User: The target is a Streptomyces recombinase family protein: MTEQVHGYMRAYPGTPDDEIEADQERMRAWAVGRGWELVEVHEETAEGSLAALDELVEALGRTGARSVLVPSFQHLGTNLVLQAHLVDHLLWTRGAEVHSVGAPR
The starting nanobody, numbered sequentially, is: QVKLQESGGGLVQPGESLTLSCAVSVRPIFIVRMGWYRQAPGKQREMVASIGYGGRTNYLDSVKGRFTVSRDNTKNTVKLQMNSLKPEDTAIYYCNARAIRGDSLSSYWGQGTQVTVSS

Advisor: All structures and outcomes here are computed predictions, not measurements.

User: What's the binding verdict on the nanobody mutation D103G?

Advisor: Unfavorable: predicted binding is much weaker. In CDR3, Asp103 rests against target Ser72 and hydrogen-bonds to target Ser100 and the Phe73 backbone. Glycine has no side chain for this, and the mutant has no reliable pose.

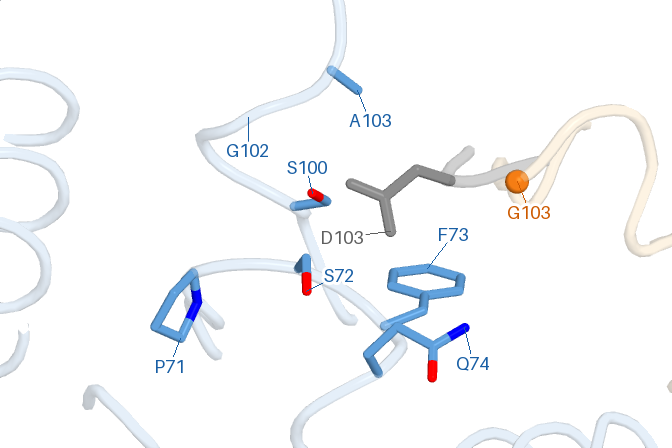
D103G overlaid on the parent's pose near Ser72, Phe73 and Ser100, with the old side chain gray, the new orange and target residues blue. Each close-up shows one of several predicted models, with close polar atoms joined by dashes; the discussion ignores those that don't recur across predictions.

User: Should G52P go into affinity maturation?

Advisor: It's optional; predicted binding is about the same, so Gly52 stays. Both glycine and proline at this CDR2 position only graze target Asp88.

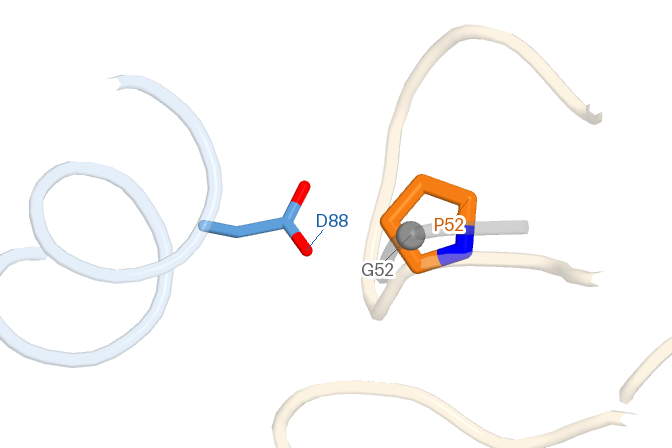
G52P beside target Asp88.

User: What is the net effect of S104I?

Advisor: A large predicted loss. Ser104 in CDR3 only brushes target Phe73 and Ala103, yet the mutant cannot be placed confidently. Those faint contacts don't explain it, though a branched hydrophobic side chain may suit the loop poorly.

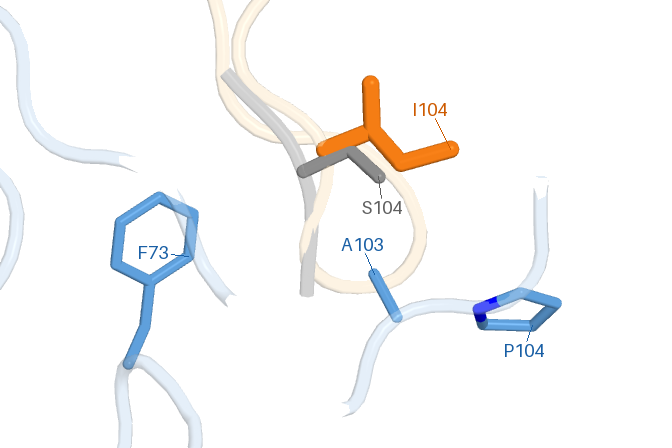
S104I near target Phe73, Ala103 and Pro104.

User: Does R33K make the nanobody stickier?

Advisor: No, far less sticky in the model, with no dependable pose. Arg33 in CDR1 forms a salt bridge with target Asp88. Lysine keeps the charge, so arginine's reach or its flat, hydrogen-bonding guanidinium group probably matters.

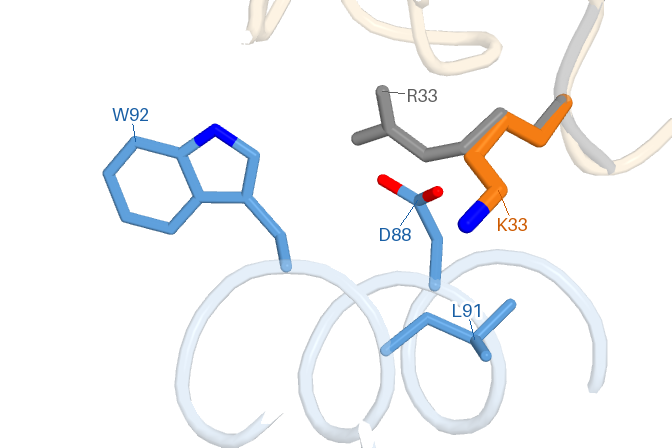
R33K overlaid on the parent's pose near target Asp88, Leu91 and Trp92.

User: Explain what Y53F does to binding.

Advisor: It greatly enhances predicted binding, and this mutant becomes the parent sequence. Tyr53 in CDR2 only skims target Val81 and His85, whereas Phe53 packs against target Ala84, His85 and Asp88. Without the hydroxyl, the ring may settle more closely onto the helix. Binder Arg33 also gains contact with target Leu91, and target Phe73 now packs with binder Asp103 instead of Leu105.

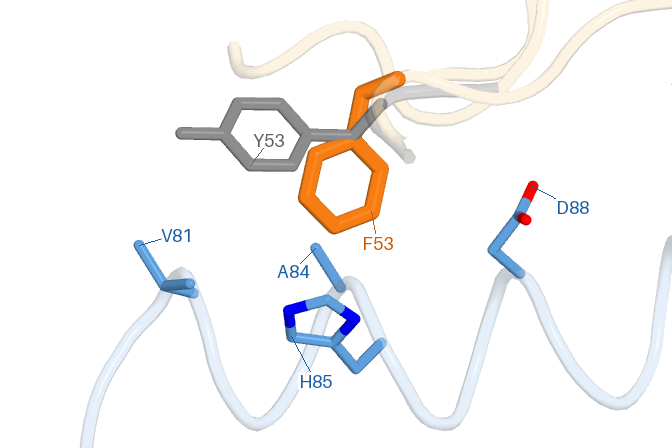
Y53F among target Val81, Ala84, His85 and Asp88.

User: Does L105V strengthen the nanobody's hold?

Advisor: No, predicted binding gets much weaker. Leu105 in CDR3 lies against target Val87, while valine meets target Phe73 instead, and binder Arg33 loses target Leu91. Valine seems too short to cover the same hydrophobic spot.

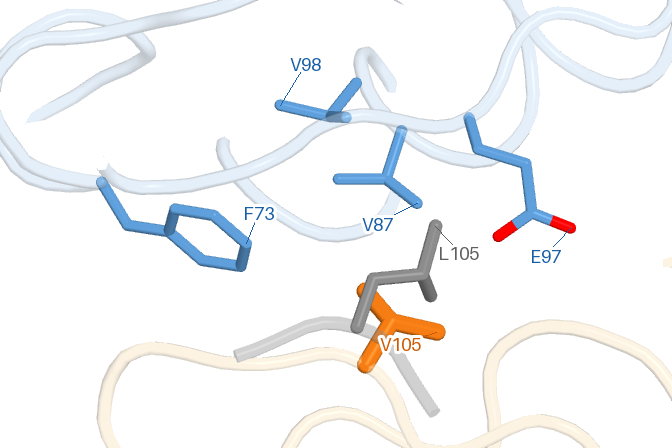
L105V near target Phe73, Val87 and Glu97.

User: What's the verdict on G52K?

Advisor: Unfavorable: much weaker predicted binding and no trustworthy pose. Gly52 hardly meets target Asp88, and a positive charge nearby evidently doesn't help. Lysine may be too long for the space, although the contacts don't establish that.

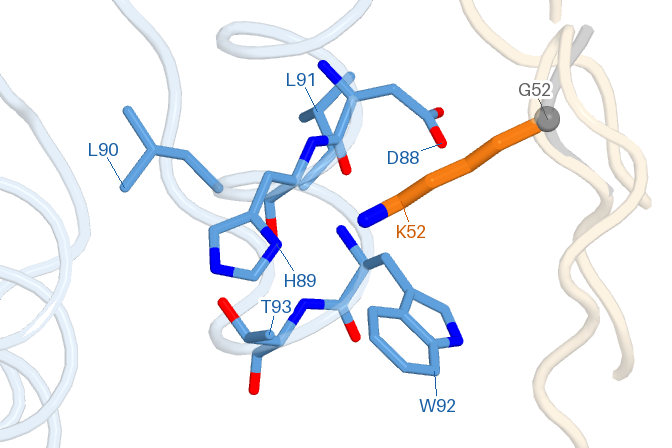
G52K overlaid on the parent's pose near target Asp88, Leu91 and Trp92.

User: Is F30S worth carrying forward?

Advisor: No; it is predicted to undermine binding badly. Phe30 in CDR1 covers target Leu80 and Ala84. Serine touches Leu80 and hydrogen-bonds to its backbone, but loses Ala84. Binder Phe53 and Leu105 gain contacts, while Arg33 and Thr57 lose theirs with target Trp92. A small polar group seems a poor substitute on this nonpolar patch.

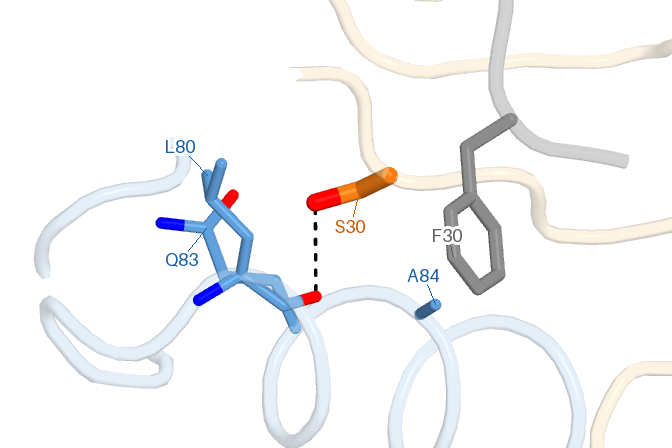
F30S beside target Leu80, Gln83 and Ala84.

User: What is the net effect of F30G?

Advisor: A predicted loss, though smaller than with serine. Glycine scarcely reaches target Leu80 and Ala84, and binder Ile100 loses Ala84 too. New backbone hydrogen bonds from binder Phe53 and Gly54 to target Asp88 apparently cannot make up for the missing ring.

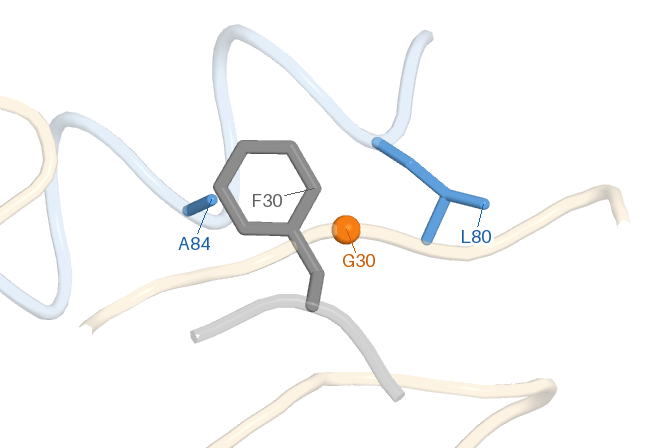
F30G beside target Leu80 and Ala84.

User: Does V32K make the binder stickier?

Advisor: No, it is predicted to be far less sticky, and its pose is uncertain. Val32 in CDR1 nestles against target Ala84, Val87 and Asp88. Despite the nearby acid, this largely hydrophobic site probably cannot house a long, charged side chain.

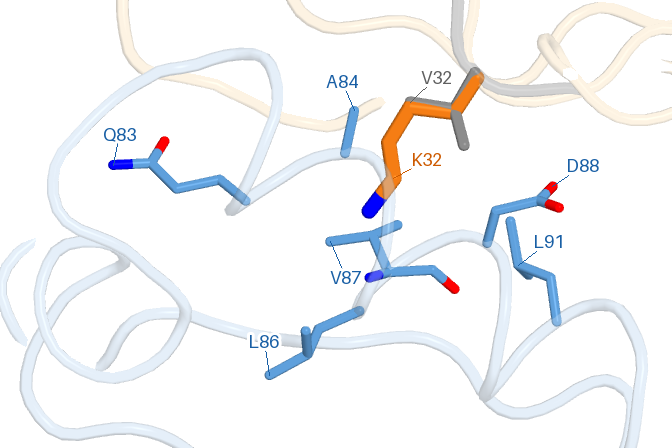
V32K overlaid on the parent's pose near target Ala84, Val87 and Asp88.

User: Explain what R56F does.

Advisor: It sharply impairs predicted binding. Arg56 in CDR2 hydrogen-bonds to target His89 and lies against target Trp92. Phenylalanine cannot make that bond and only grazes Trp92. Binder Val32, Arg33 and Phe53 also lose contacts, though Asn58 and Leu105 gain some. This spot seems to suit a long, polar side chain.

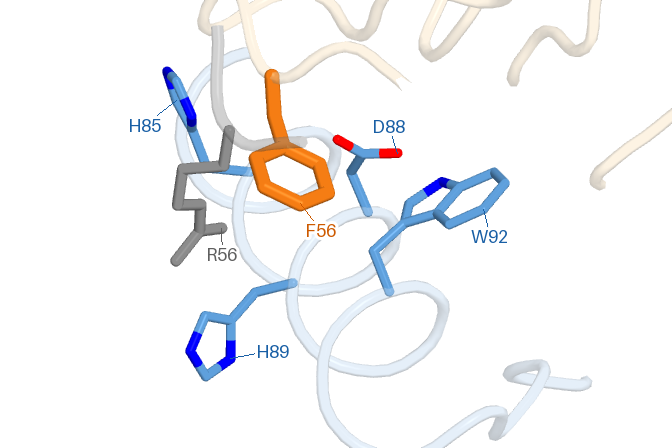
R56F near target His89 and Trp92.

User: Does G52A strengthen the hold on the target?

Advisor: No, modelled binding gets much weaker. Alanine, like glycine, only brushes target Asp88, but neighboring binder Phe53 trades target Ala84 for Val81. Binder Val32 and Arg33 lose target Val87 and Leu91, respectively. The loop may shift, but size alone can't be the reason, since proline is tolerated before Y53F is added.

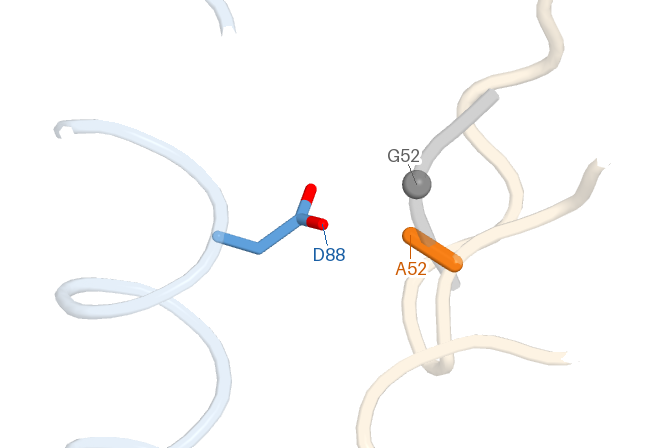
G52A beside target Asp88.

User: What's the binding verdict on R98K?

Advisor: Favorable: predicted binding is stronger, so R98K joins Y53F in the parent sequence. At this CDR3 position, both arginine and lysine pack against target Leu91 and form a salt bridge with target Glu97. The unchanged contacts don't explain the gain.

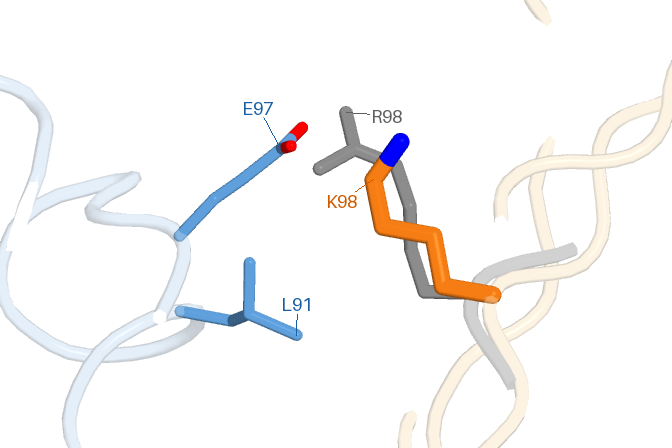
R98K beside target Leu91 and Glu97.

User: Should L105Y go into affinity maturation?

Advisor: No; predicted binding falls steeply, and no convincing pose emerges. Leu105 sits against target Val87 and Glu97, where tyrosine may be too bulky. Together with the valine result, this suggests a site fitted to leucine's size and shape.

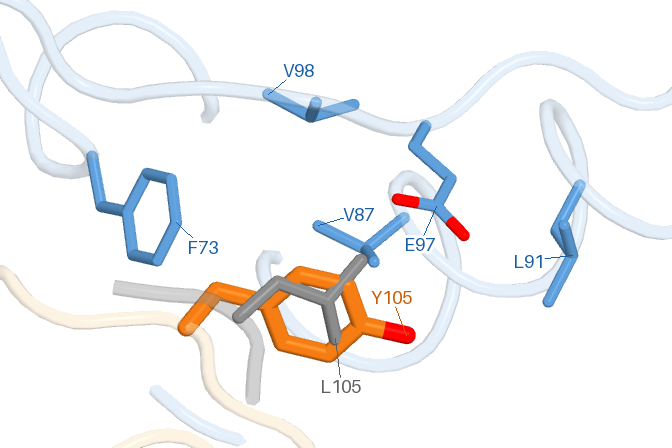
L105Y near target Phe73, Val87 and Glu97.

User: What is the net effect of S104E?

Advisor: Essentially none is predicted, so Ser104 stays. Serine and glutamate both make only glancing contact with target Phe73. Given the isoleucine result, this position may prefer polar side chains.

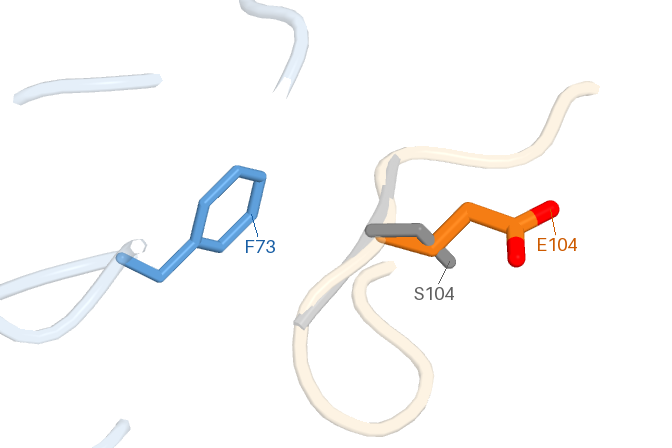
S104E beside target Phe73.

User: Does D103N make the nanobody stickier?

Advisor: No, far less sticky by prediction. Asparagine keeps aspartate's packing against target Ser72 and Phe73, and its hydrogen bonds to target Ser100 and the Phe73 backbone. The contacts don't explain the drop, but both asparagine and glycine remove the negative charge, which may strengthen those bonds.

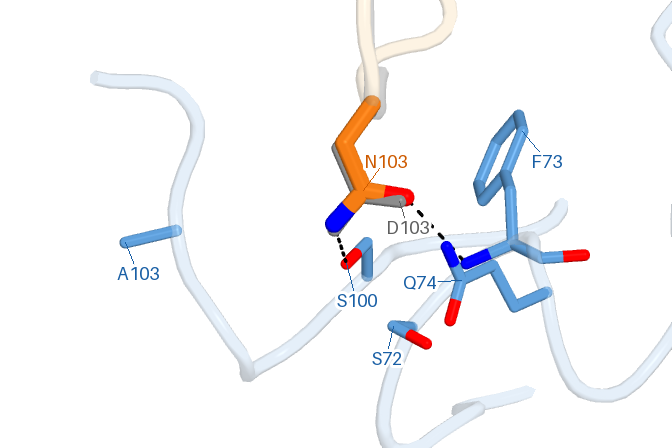
D103N among target Ser72, Phe73 and Ser100.

User: Explain what F30H does to binding.

Advisor: It strongly impairs predicted binding. Histidine keeps target Leu80 but loses Ala84, as does binder Phe53, and binder Asn58 loses its hydrogen bond to the target's Trp92 backbone. A smaller, more polar ring apparently cannot stand in for phenylalanine.

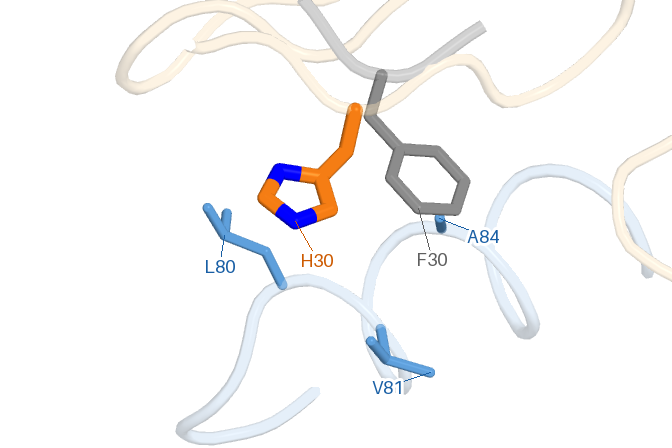
F30H near target Leu80, Val81 and Ala84.

User: Does R33H strengthen the nanobody's hold?

Advisor: No, predicted binding gets much weaker. Arg33 pairs with target Asp88 and packs against target Leu91 and Trp92. Histidine, shorter and mostly neutral, keeps only Leu91. Binder Thr57 and Asn58 also lose their hydrogen bonds to Trp92. As with lysine, the likely cause is losing arginine's combination of reach, charge and shape.

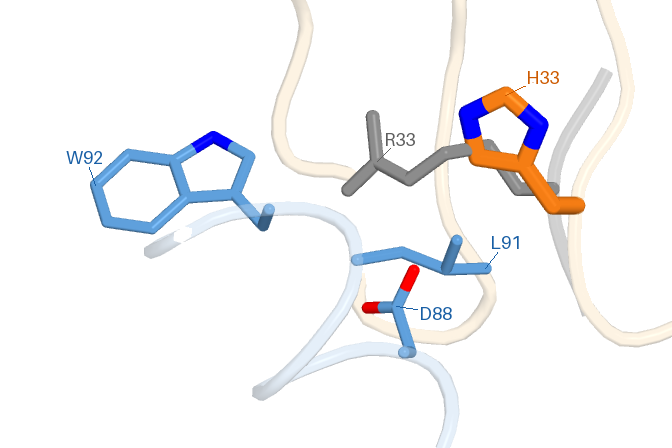
R33H near target Asp88, Leu91 and Trp92.

User: Which sequence comes out best, and what does this target want?

Advisor: The best carries Y53F and R98K, with a confidently modelled interface and much stronger predicted binding than the start: QVKLQESGGGLVQPGESLTLSCAVSVRPIFIVRMGWYRQAPGKQREMVASIGFGGRTNYLDSVKGRFTVSRDNTKNTVKLQMNSLKPEDTAIYYCNAKAIRGDSLSSYWGQGTQVTVSS

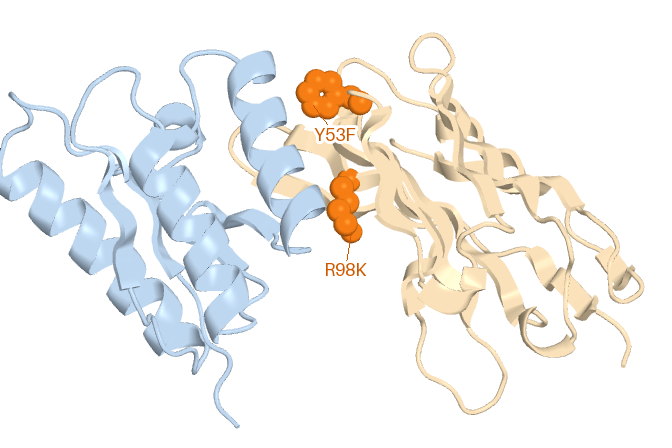
The final complex, with the target pale blue, the nanobody pale orange and the mutated side chains as orange spheres.

The predictions favor hydrophobic side chains along the target's helical surface from Leu80 to Trp92. The binder supplies Phe30 over Leu80 and Ala84, compact Val32 against Ala84 and Val87, Phe53 against Ala84 and His85, and Leu105 on Val87. Binder Ile100 adds packing on target Phe73, Leu80, Gln83 and Ala84, though no mutant tests it.

Around that surface, they favor particular charged residues: binder Arg33 for target Asp88, binder Lys98 for target Glu97, and binder Asp103 for target Ser100 and the Phe73 backbone. Binder Arg56 lies against target Trp92, while binder Thr57 and Asn58, both untested, hydrogen-bond to that tryptophan.

They disfavor small or polar residues at binder position 30, lysine at 32, phenylalanine at 56, resizing Leu105, and even conservative replacements of Arg33 or Asp103. Light contact does not make a position free to change, either: the predictions argue against alanine or lysine at binder position 52 and isoleucine at 104.